The binder covers a largely helical face of the RRM domain of Caenorhabditis elegans TOFU-6. One helix presents aromatic side chains alongside polar amides, while a second helix and a nearby loop add charged groups.

Target: AGFHIRNIPKAWNDWNLFHVFQNFGKVSYCRVVGQSNDGQVQLGFVNMMSVADADEVRKNLNDGNLIGENFTLKVTDHKN

Starting antibody Fv: VH: QVQLQESGPGLVKPSETLSLTCTVSGSSLLSSTFHWVRQPPGKGLEGLGVIRFKGKKRYNSALMSRVTISKDNSKSQVSLKMSSLTAADTAVYYCARNSITSPGMVWGQGTTVTVSS VL: DIQMTQSPSSLSASLGDRVTISCSASQGIFSFLNWYQQKPDGTVKLLIYYASSLQSGVPSRFSGSGSGTDYTLTISSLQPEDIATYYCQQQYDILVTFGGGTKLEIK

The predicted pose of the binder on its target:
């Protein structure tokens, strides 16, 4: 079960993204893959190990946003 | 600046229940995960369990029948309870924190617990 | 739980020596491995995260390497302040686990 992640801070790498999603369950794949069109933020993908883990992510979104202390990630379902 | 301070009884009798408290001071609890780790005298570090910032928990499988971790957000405290103590539970007990954006753990100073008749 | 096996359990080396410490996981952990230094007073300090990334403020003589199940901490030129016990720790699973430790002494 996978997610497309937008608005990733430019200073983050795969470790940061993994650590965020690890709080919701087991992460099976995590990658920061590129920059947005304007170059101000990064884009990435996260796959959770199970549907239950992915459902935990979804229930912590506010209108598609995962809000943290110093970040807001935009999280949408990713189709294979 | 996040700081962690463990507190507890120091000396406990076998078969009793250990209760430890970790008082957390600092800015934000939004994205923090808390761990309890112990170290018996002359031995290595052993993770006891974890509580995620939303309250979900996981415990060391060898100890899970005896260990409970809880969090009180209003008091900024993380607690450990461990039942059925034996001499093998004598150790320094640490609480530790991962923030969602920082690598590794920030450790408390530890509190020594001795289990003795 | 993911088991971490660390070797050697103790090591005695001379100042200036290159020191290596090995850590093996019971399954692949995808480089989500940290190294910690525990000083004799019990304080624990992060040295290396994500297998090879040096923590801010840690001397460059420390380095980490490895992938899959097998990881190594290297001290390129041993200094007196490096007397400590070193632990690897996986952070792939939310339930973190540690290697058995390597006590490092200067002979």

HC and LC mark the binder's heavy and light chains, each numbered sequentially. All structures and verdicts on binding here are predictions, with no experiment behind them.

## Step 1: HC 52, LC 50

HC Arg52Asp/LC Tyr50Asp replaces an arginine resting against target Asn23 and a tyrosine lying on target Trp15. The variant is predicted to lose a great deal of affinity, so the starting sequence remains the working design. It finds no reliable placement, leaving no contacts to interpret, although LC Asp50 might be repelled by target Asp14.

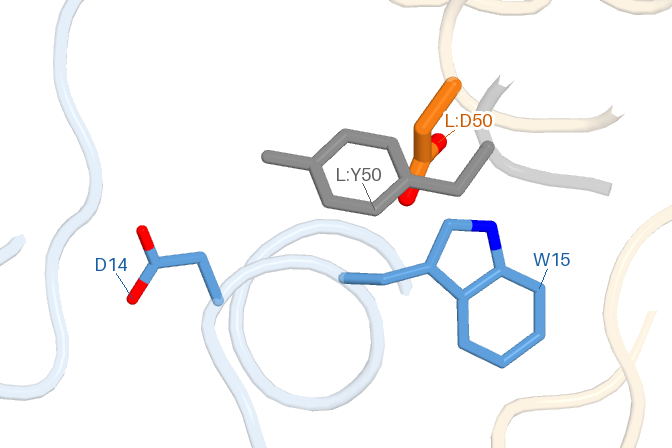
LC Tyr50Asp beside target Asp14 and Trp15, with the old side chain gray, the new one orange and target residues blue. Only one of the repeated predictions is pictured each time, with dashes for its possible hydrogen bonds; a bond that most other predictions lack is treated as absent in the text.

## Step 2: HC 53, LC 32

HC Phe53Val/LC Phe32Tyr changes two rings, the first against target Asn23 and Phe24, the second against Trp15 and Phe18. With both swaps in place, the modelled binder outbinds the working design and replaces it. HC Val53 only grazes target Asn23, while LC Tyr32 keeps both aromatic partners. HC Ser31 now meets target Glu69 and LC Tyr50 meets Asp14, perhaps offsetting HC Thr33's lost hydrogen bond to Asn23.

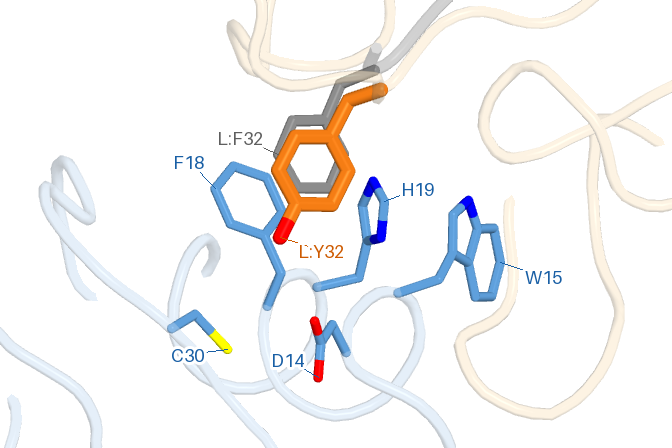
LC Phe32Tyr with target Trp15, Phe18 and His19.

## Step 3: HC 31, LC 94

HC Ser31Gly/LC Ile94Val trims side chains touching target Glu69 and Gln22, respectively. Binding is expected to fall, and neither swap is kept. LC Val94 still reaches Gln22, but HC Gly31 merely brushes target Asn23, so the lost Glu69 contact or a floppier loop may be responsible.

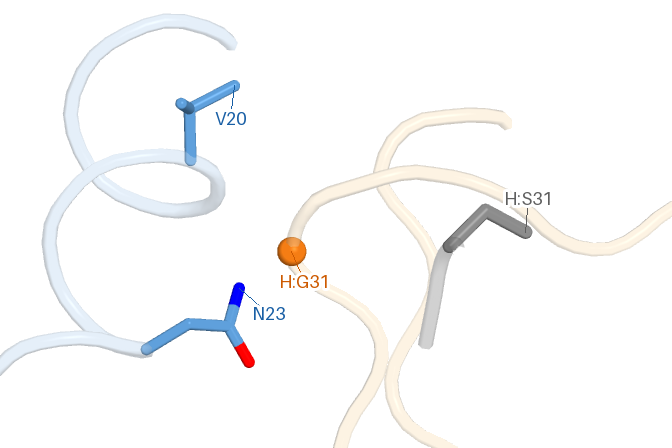
HC Ser31Gly near target Val20 and Asn23, with the old binder overlaid on the new pose.

## Step 4: HC 54, LC 32 and 94

In HC Lys54Arg/LC Tyr32Ser/LC Ile94His, the outgoing lysine skims target Asn60, the tyrosine covers Trp15 and Phe18, and the isoleucine meets Gln22. What this does, in the prediction, is sharply reduce binding, and the set is dropped. HC Arg54 hydrogen-bonds to target Asn60 and LC His94 to the Gln22 backbone, but LC Ser32 hardly reaches Phe18. Losing the aromatic packing probably outweighs the new bonds.

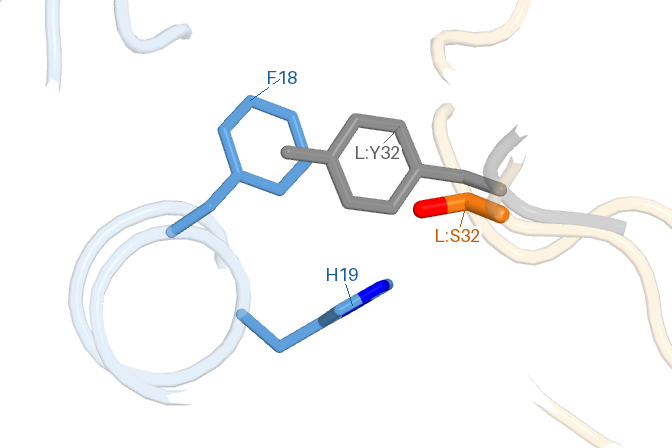
LC Tyr32Ser near target Phe18 and His19, with the old binder overlaid on the new pose.

## Step 5: HC 101, LC 91

HC Thr101Ser/LC Gln91Arg alters a threonine with no stable partner and a glutamine against target Trp15 and His19. The pair neither helps nor hurts computed binding and is not adopted. HC Ser101 stays free, while LC Arg91 preserves the packing and adds a backbone hydrogen bond to target Gln22. Arginine's long stem plausibly stands in for glutamine's.

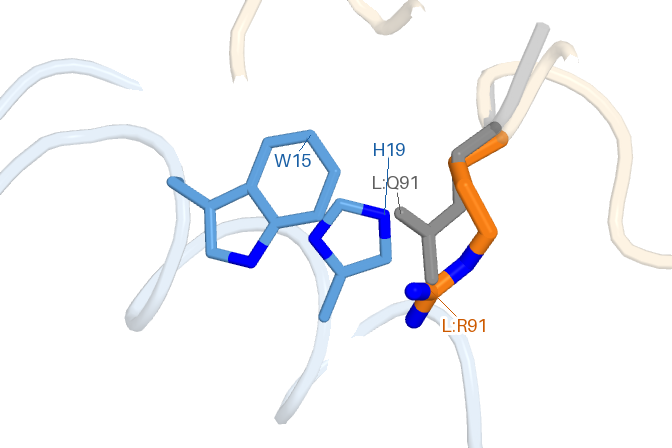
LC Gln91Arg with target Trp15 and His19.

## Step 6: HC 56, LC 50

HC Lys56His/LC Tyr50Asp replaces a lysine just within reach of target Glu56 and a tyrosine that lies on Trp15 and hydrogen-bonds to Asp14. This variant is predicted to lose affinity, so the working design stands. HC His56 remains marginal, and LC Asp50 retains only the Trp15 contact. A carboxylate near target Asp14 is the likely liability, though removing the lysine's charge could contribute.

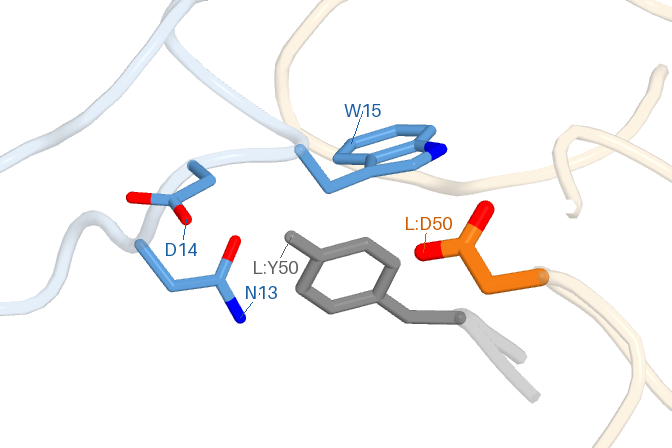
LC Tyr50Asp with target Asn13, Asp14 and Trp15.

## Step 7: HC 30, 52 and 99

In HC Leu30Gly/Arg52Asn/Ser99Val, only the arginine has target contacts, glancing ones from Gln22 to Gly25. The modelled binder appears to match the working design, which stays. HC Asn52 hydrogen-bonds to the target's Asn23 backbone and the other two remain unengaged, suggesting an even trade of modest contacts.

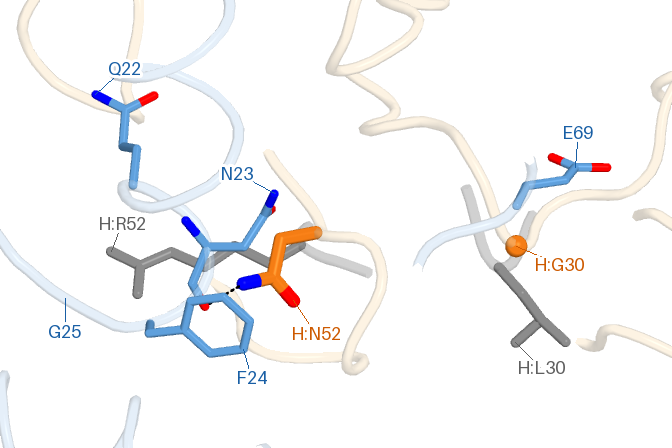
HC Arg52Asn and Leu30Gly with target Gln22 to Gly25 and Glu69.

## Step 8: HC 101, LC 32

HC Thr101His/LC Tyr32Trp enlarges the unengaged threonine and the ring on target Trp15 and Phe18. Binding is expected to hold, and the swaps are left behind. HC His101 skims target Trp15 and Asn16, while LC Trp32 meets Phe18 and Cys30 and hydrogen-bonds to the Val27 backbone. A larger aromatic seems acceptable, with its gains offset by losses such as LC Tyr50's packing against target Trp15.

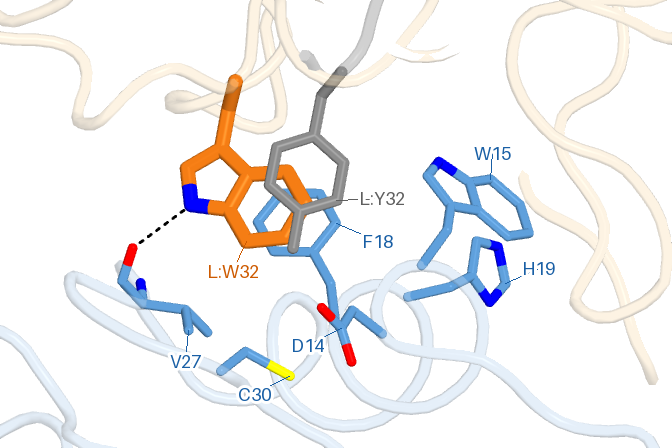
LC Tyr32Trp with target Trp15, Phe18, Val27 and Cys30.

## Step 9: HC 98 and 100

HC Asn98Ile/Ile100Asn exchanges an asparagine grazing target His19 and an isoleucine seated on Val20 and Phe71. The exchange hurts predicted binding and is discarded. HC Ile98 now leans on target His19, and HC Asn100 contacts Trp12, Val20 and Phe71, with a backbone hydrogen bond to Asn16. Contacts alone do not explain the loss, but burying an amide among hydrophobic groups may be costly.

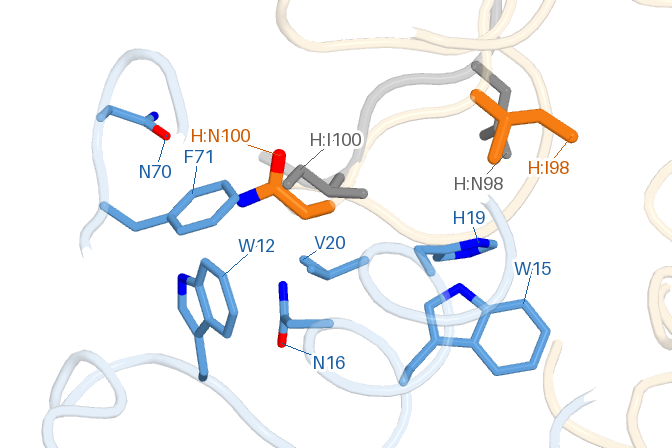
HC Asn98Ile/Ile100Asn with target Trp12, His19, Val20 and Phe71.

## Step 10: HC 52, LC 50

HC Arg52Asn/LC Tyr50Asn replaces the arginine loosely near target Asn23 and the tyrosine on Asp14 and Trp15. The variant is predicted to keep the working design's affinity and is not taken forward. HC Asn52 again bonds to the Asn23 backbone, while LC Asn50 disengages. New backbone hydrogen bonds from HC Ser99 and Ser102 to target Trp15 may compensate. This suggests that aspartate's trouble at LC 50 is more its charge than the missing ring.

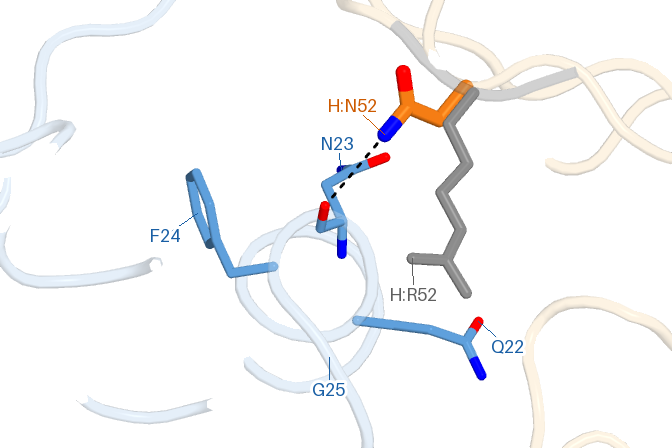
HC Arg52Asn with target Gln22, Asn23, Phe24 and Gly25.

## Step 11: HC 30, LC 34

HC Leu30Ile/LC Asn34Asp changes a leucine without lasting target contact and an asparagine at the fringe of target Trp15. With these in place, the binder is computed to outbind the working design, and both carry forward. Neither new side chain holds on to the target, so the contacts leave this gain unexplained.

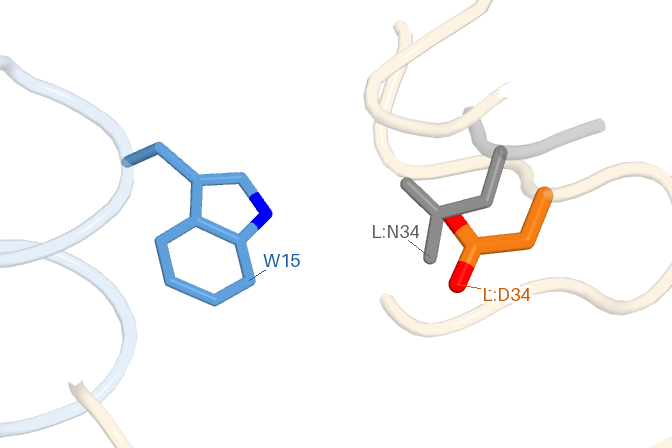
LC Asn34Asp near target Trp15.

## Step 12: LC 32 and 91

LC Tyr32Val/Gln91Glu removes the ring on target Trp15 and Phe18 and charges a residue hydrogen-bonded to His19 and Gln22. Binding is expected to fall steeply, and the pair is rejected. LC Glu91 keeps those bonds, but LC Val32 reaches only Phe18. As with serine, the missing ring is the likely cause, though the added charge may share the blame.

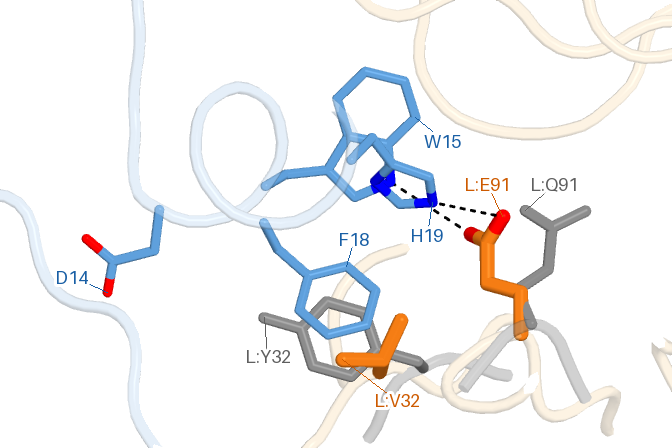
LC Tyr32Val/Gln91Glu with target Asp14, Trp15, Phe18 and His19.

## Step 13: HC 52 and 54

HC Arg52Leu/Lys54Arg replaces the arginine on target Asn23 and the lysine skimming Asn60. The predicted effect is a boost in binding, and this becomes the working design. HC Leu52 lies against target Asn23 and Phe24, while HC Arg54 runs along Phe24 and Lys59 and forms a salt bridge with Glu56. Target Asn23 also gains hydrogen bonds to HC Thr33 and the HC Val53 backbone. The loop seems to seat more closely, even as HC Ser31 lets go of target Glu69.

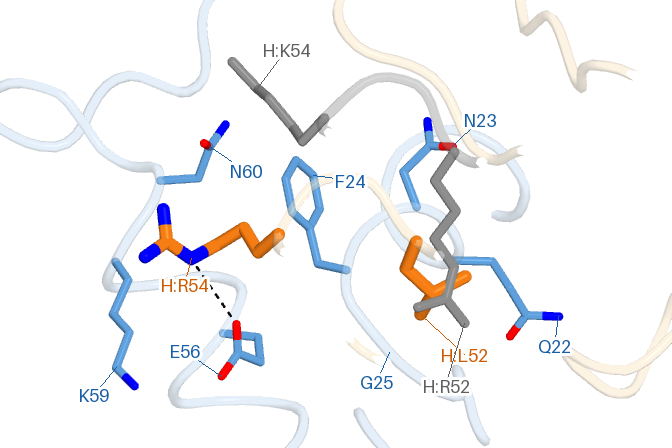
HC Arg52Leu/Lys54Arg with target Asn23, Phe24, Glu56 and Lys59.

## Step 14: HC 33, LC 91

HC Thr33Ser/LC Gln91Arg alters the threonine bonded to target Asn23 and the glutamine contacting His19 and Gln22. Computed binding is neither helped nor hurt, so the working design is unchanged. Both replacements preserve those interactions, which probably explains the tie, and HC Ser33 adds a backbone bond to Asn23 without evident net benefit.

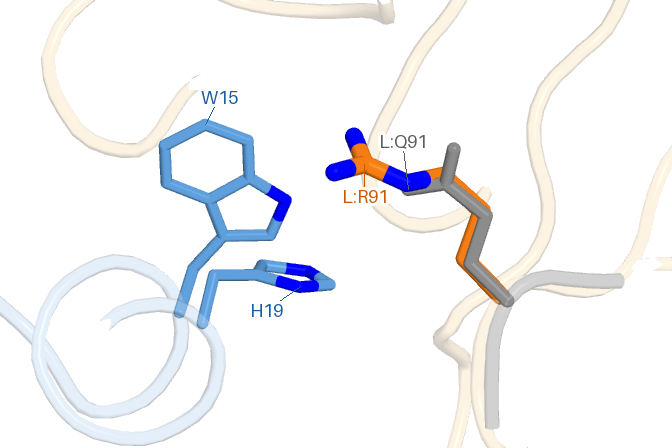
LC Gln91Arg beside target Trp15 and His19.

## Step 15: HC 101 and 104, LC 94

In HC Thr101Ser/HC Gly104Asn/LC Ile94Leu, the threonine has no regular partner, the glycine grazes target Trp15 and the isoleucine rests on Gln22. The variant is predicted to gain affinity, and all three swaps are kept. HC Ser101 hydrogen-bonds to the target's Glu69 backbone, HC Asn104 lies against Trp15, and LC Leu94 shifts to Gly25 and Lys26. Broader coverage may explain the gain, but no single swap can be credited.

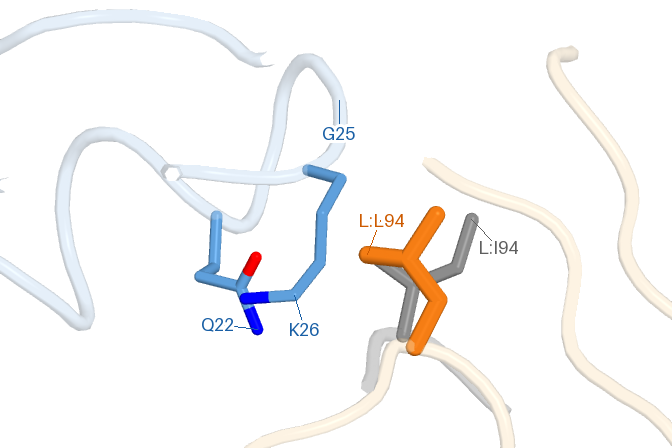
LC Ile94Leu with target Gln22, Gly25 and Lys26.

## Step 16: HC 103, LC 50

HC Pro103Leu/LC Tyr50Phe changes two residues on target Trp15, the proline also touching His19. The modelled binder appears to match the working design, which is retained. HC Leu103 extends to target Asn16 and Val20, and LC Phe50 to Asn13. Both still cover Trp15, so the extra reach apparently adds little.

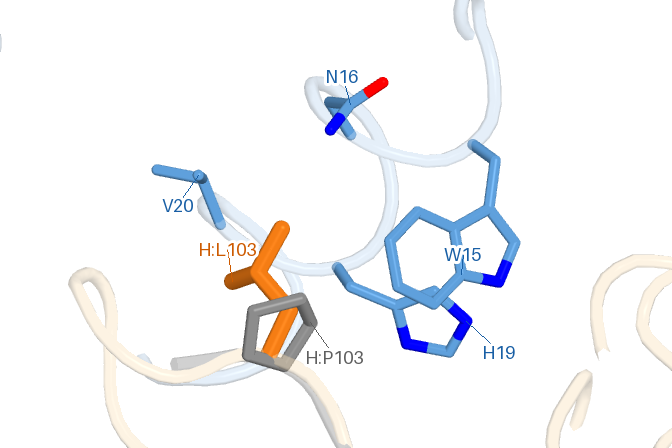
HC Pro103Leu with target Trp15, Asn16, His19 and Val20.

## The final design and what the target favors

The best design comes from step 15 and is predicted to bind far better than the start. It carries HC Leu30Ile/Arg52Leu/Phe53Val/Lys54Arg/Thr101Ser/Gly104Asn and LC Phe32Tyr/Asn34Asp/Ile94Leu.

Final sequence: VH: QVQLQESGPGLVKPSETLSLTCTVSGSSLISSTFHWVRQPPGKGLEGLGVILVRGKKRYNSALMSRVTISKDNSKSQVSLKMSSLTAADTAVYYCARNSISSPNMVWGQGTTVTVSS VL: DIQMTQSPSSLSASLGDRVTISCSASQGIFSYLDWYQQKPDGTVKLLIYYASSLQSGVPSRFSGSGSGTDYTLTISSLQPEDIATYYCQQQYDLLVTFGGGTKLEIK

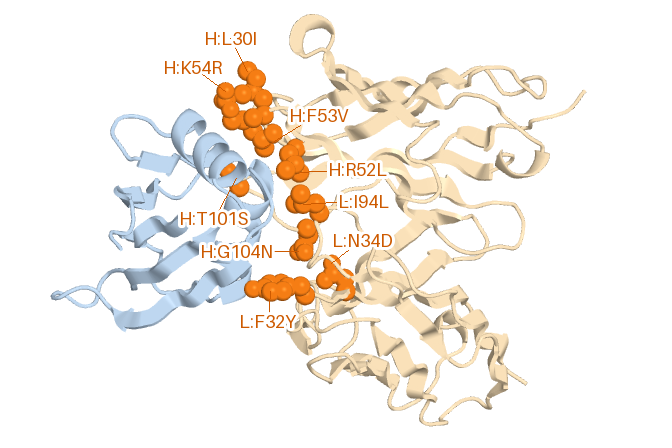
The final complex, with the target pale blue, the binder pale orange and side chains changed from the start as orange spheres.

Because the swaps come in groups, preferences at single positions are inferences. Around target Trp15 and Phe18, the predictions favor an aromatic at LC 32, supported by LC Tyr49, Tyr50 and Tyr92 and by HC Pro103 and Asn104. LC 50 tolerates neutral alternatives, and LC 91 can meet target His19 with glutamine or arginine.

At target Asn23 and Phe24, they favor aliphatic residues at HC 52 and 53, a hydroxyl at HC 33, and a hydrophobic HC 100 that also covers target Phe71. In that setting, arginine at HC 54 pairs with target Glu56, and leucine at LC 94 suits target Gly25 and Lys26.

The predictions disfavor designs with a small, nonaromatic LC 32, glycine at HC 31, asparagine at HC 100, or aspartate at LC 50 near target Asp14. Acids at HC 52 and LC 91 are also suspect. Overall, they favor keeping the target's aromatic side chains covered, with hydrogen bonds and salt bridges added around that packing.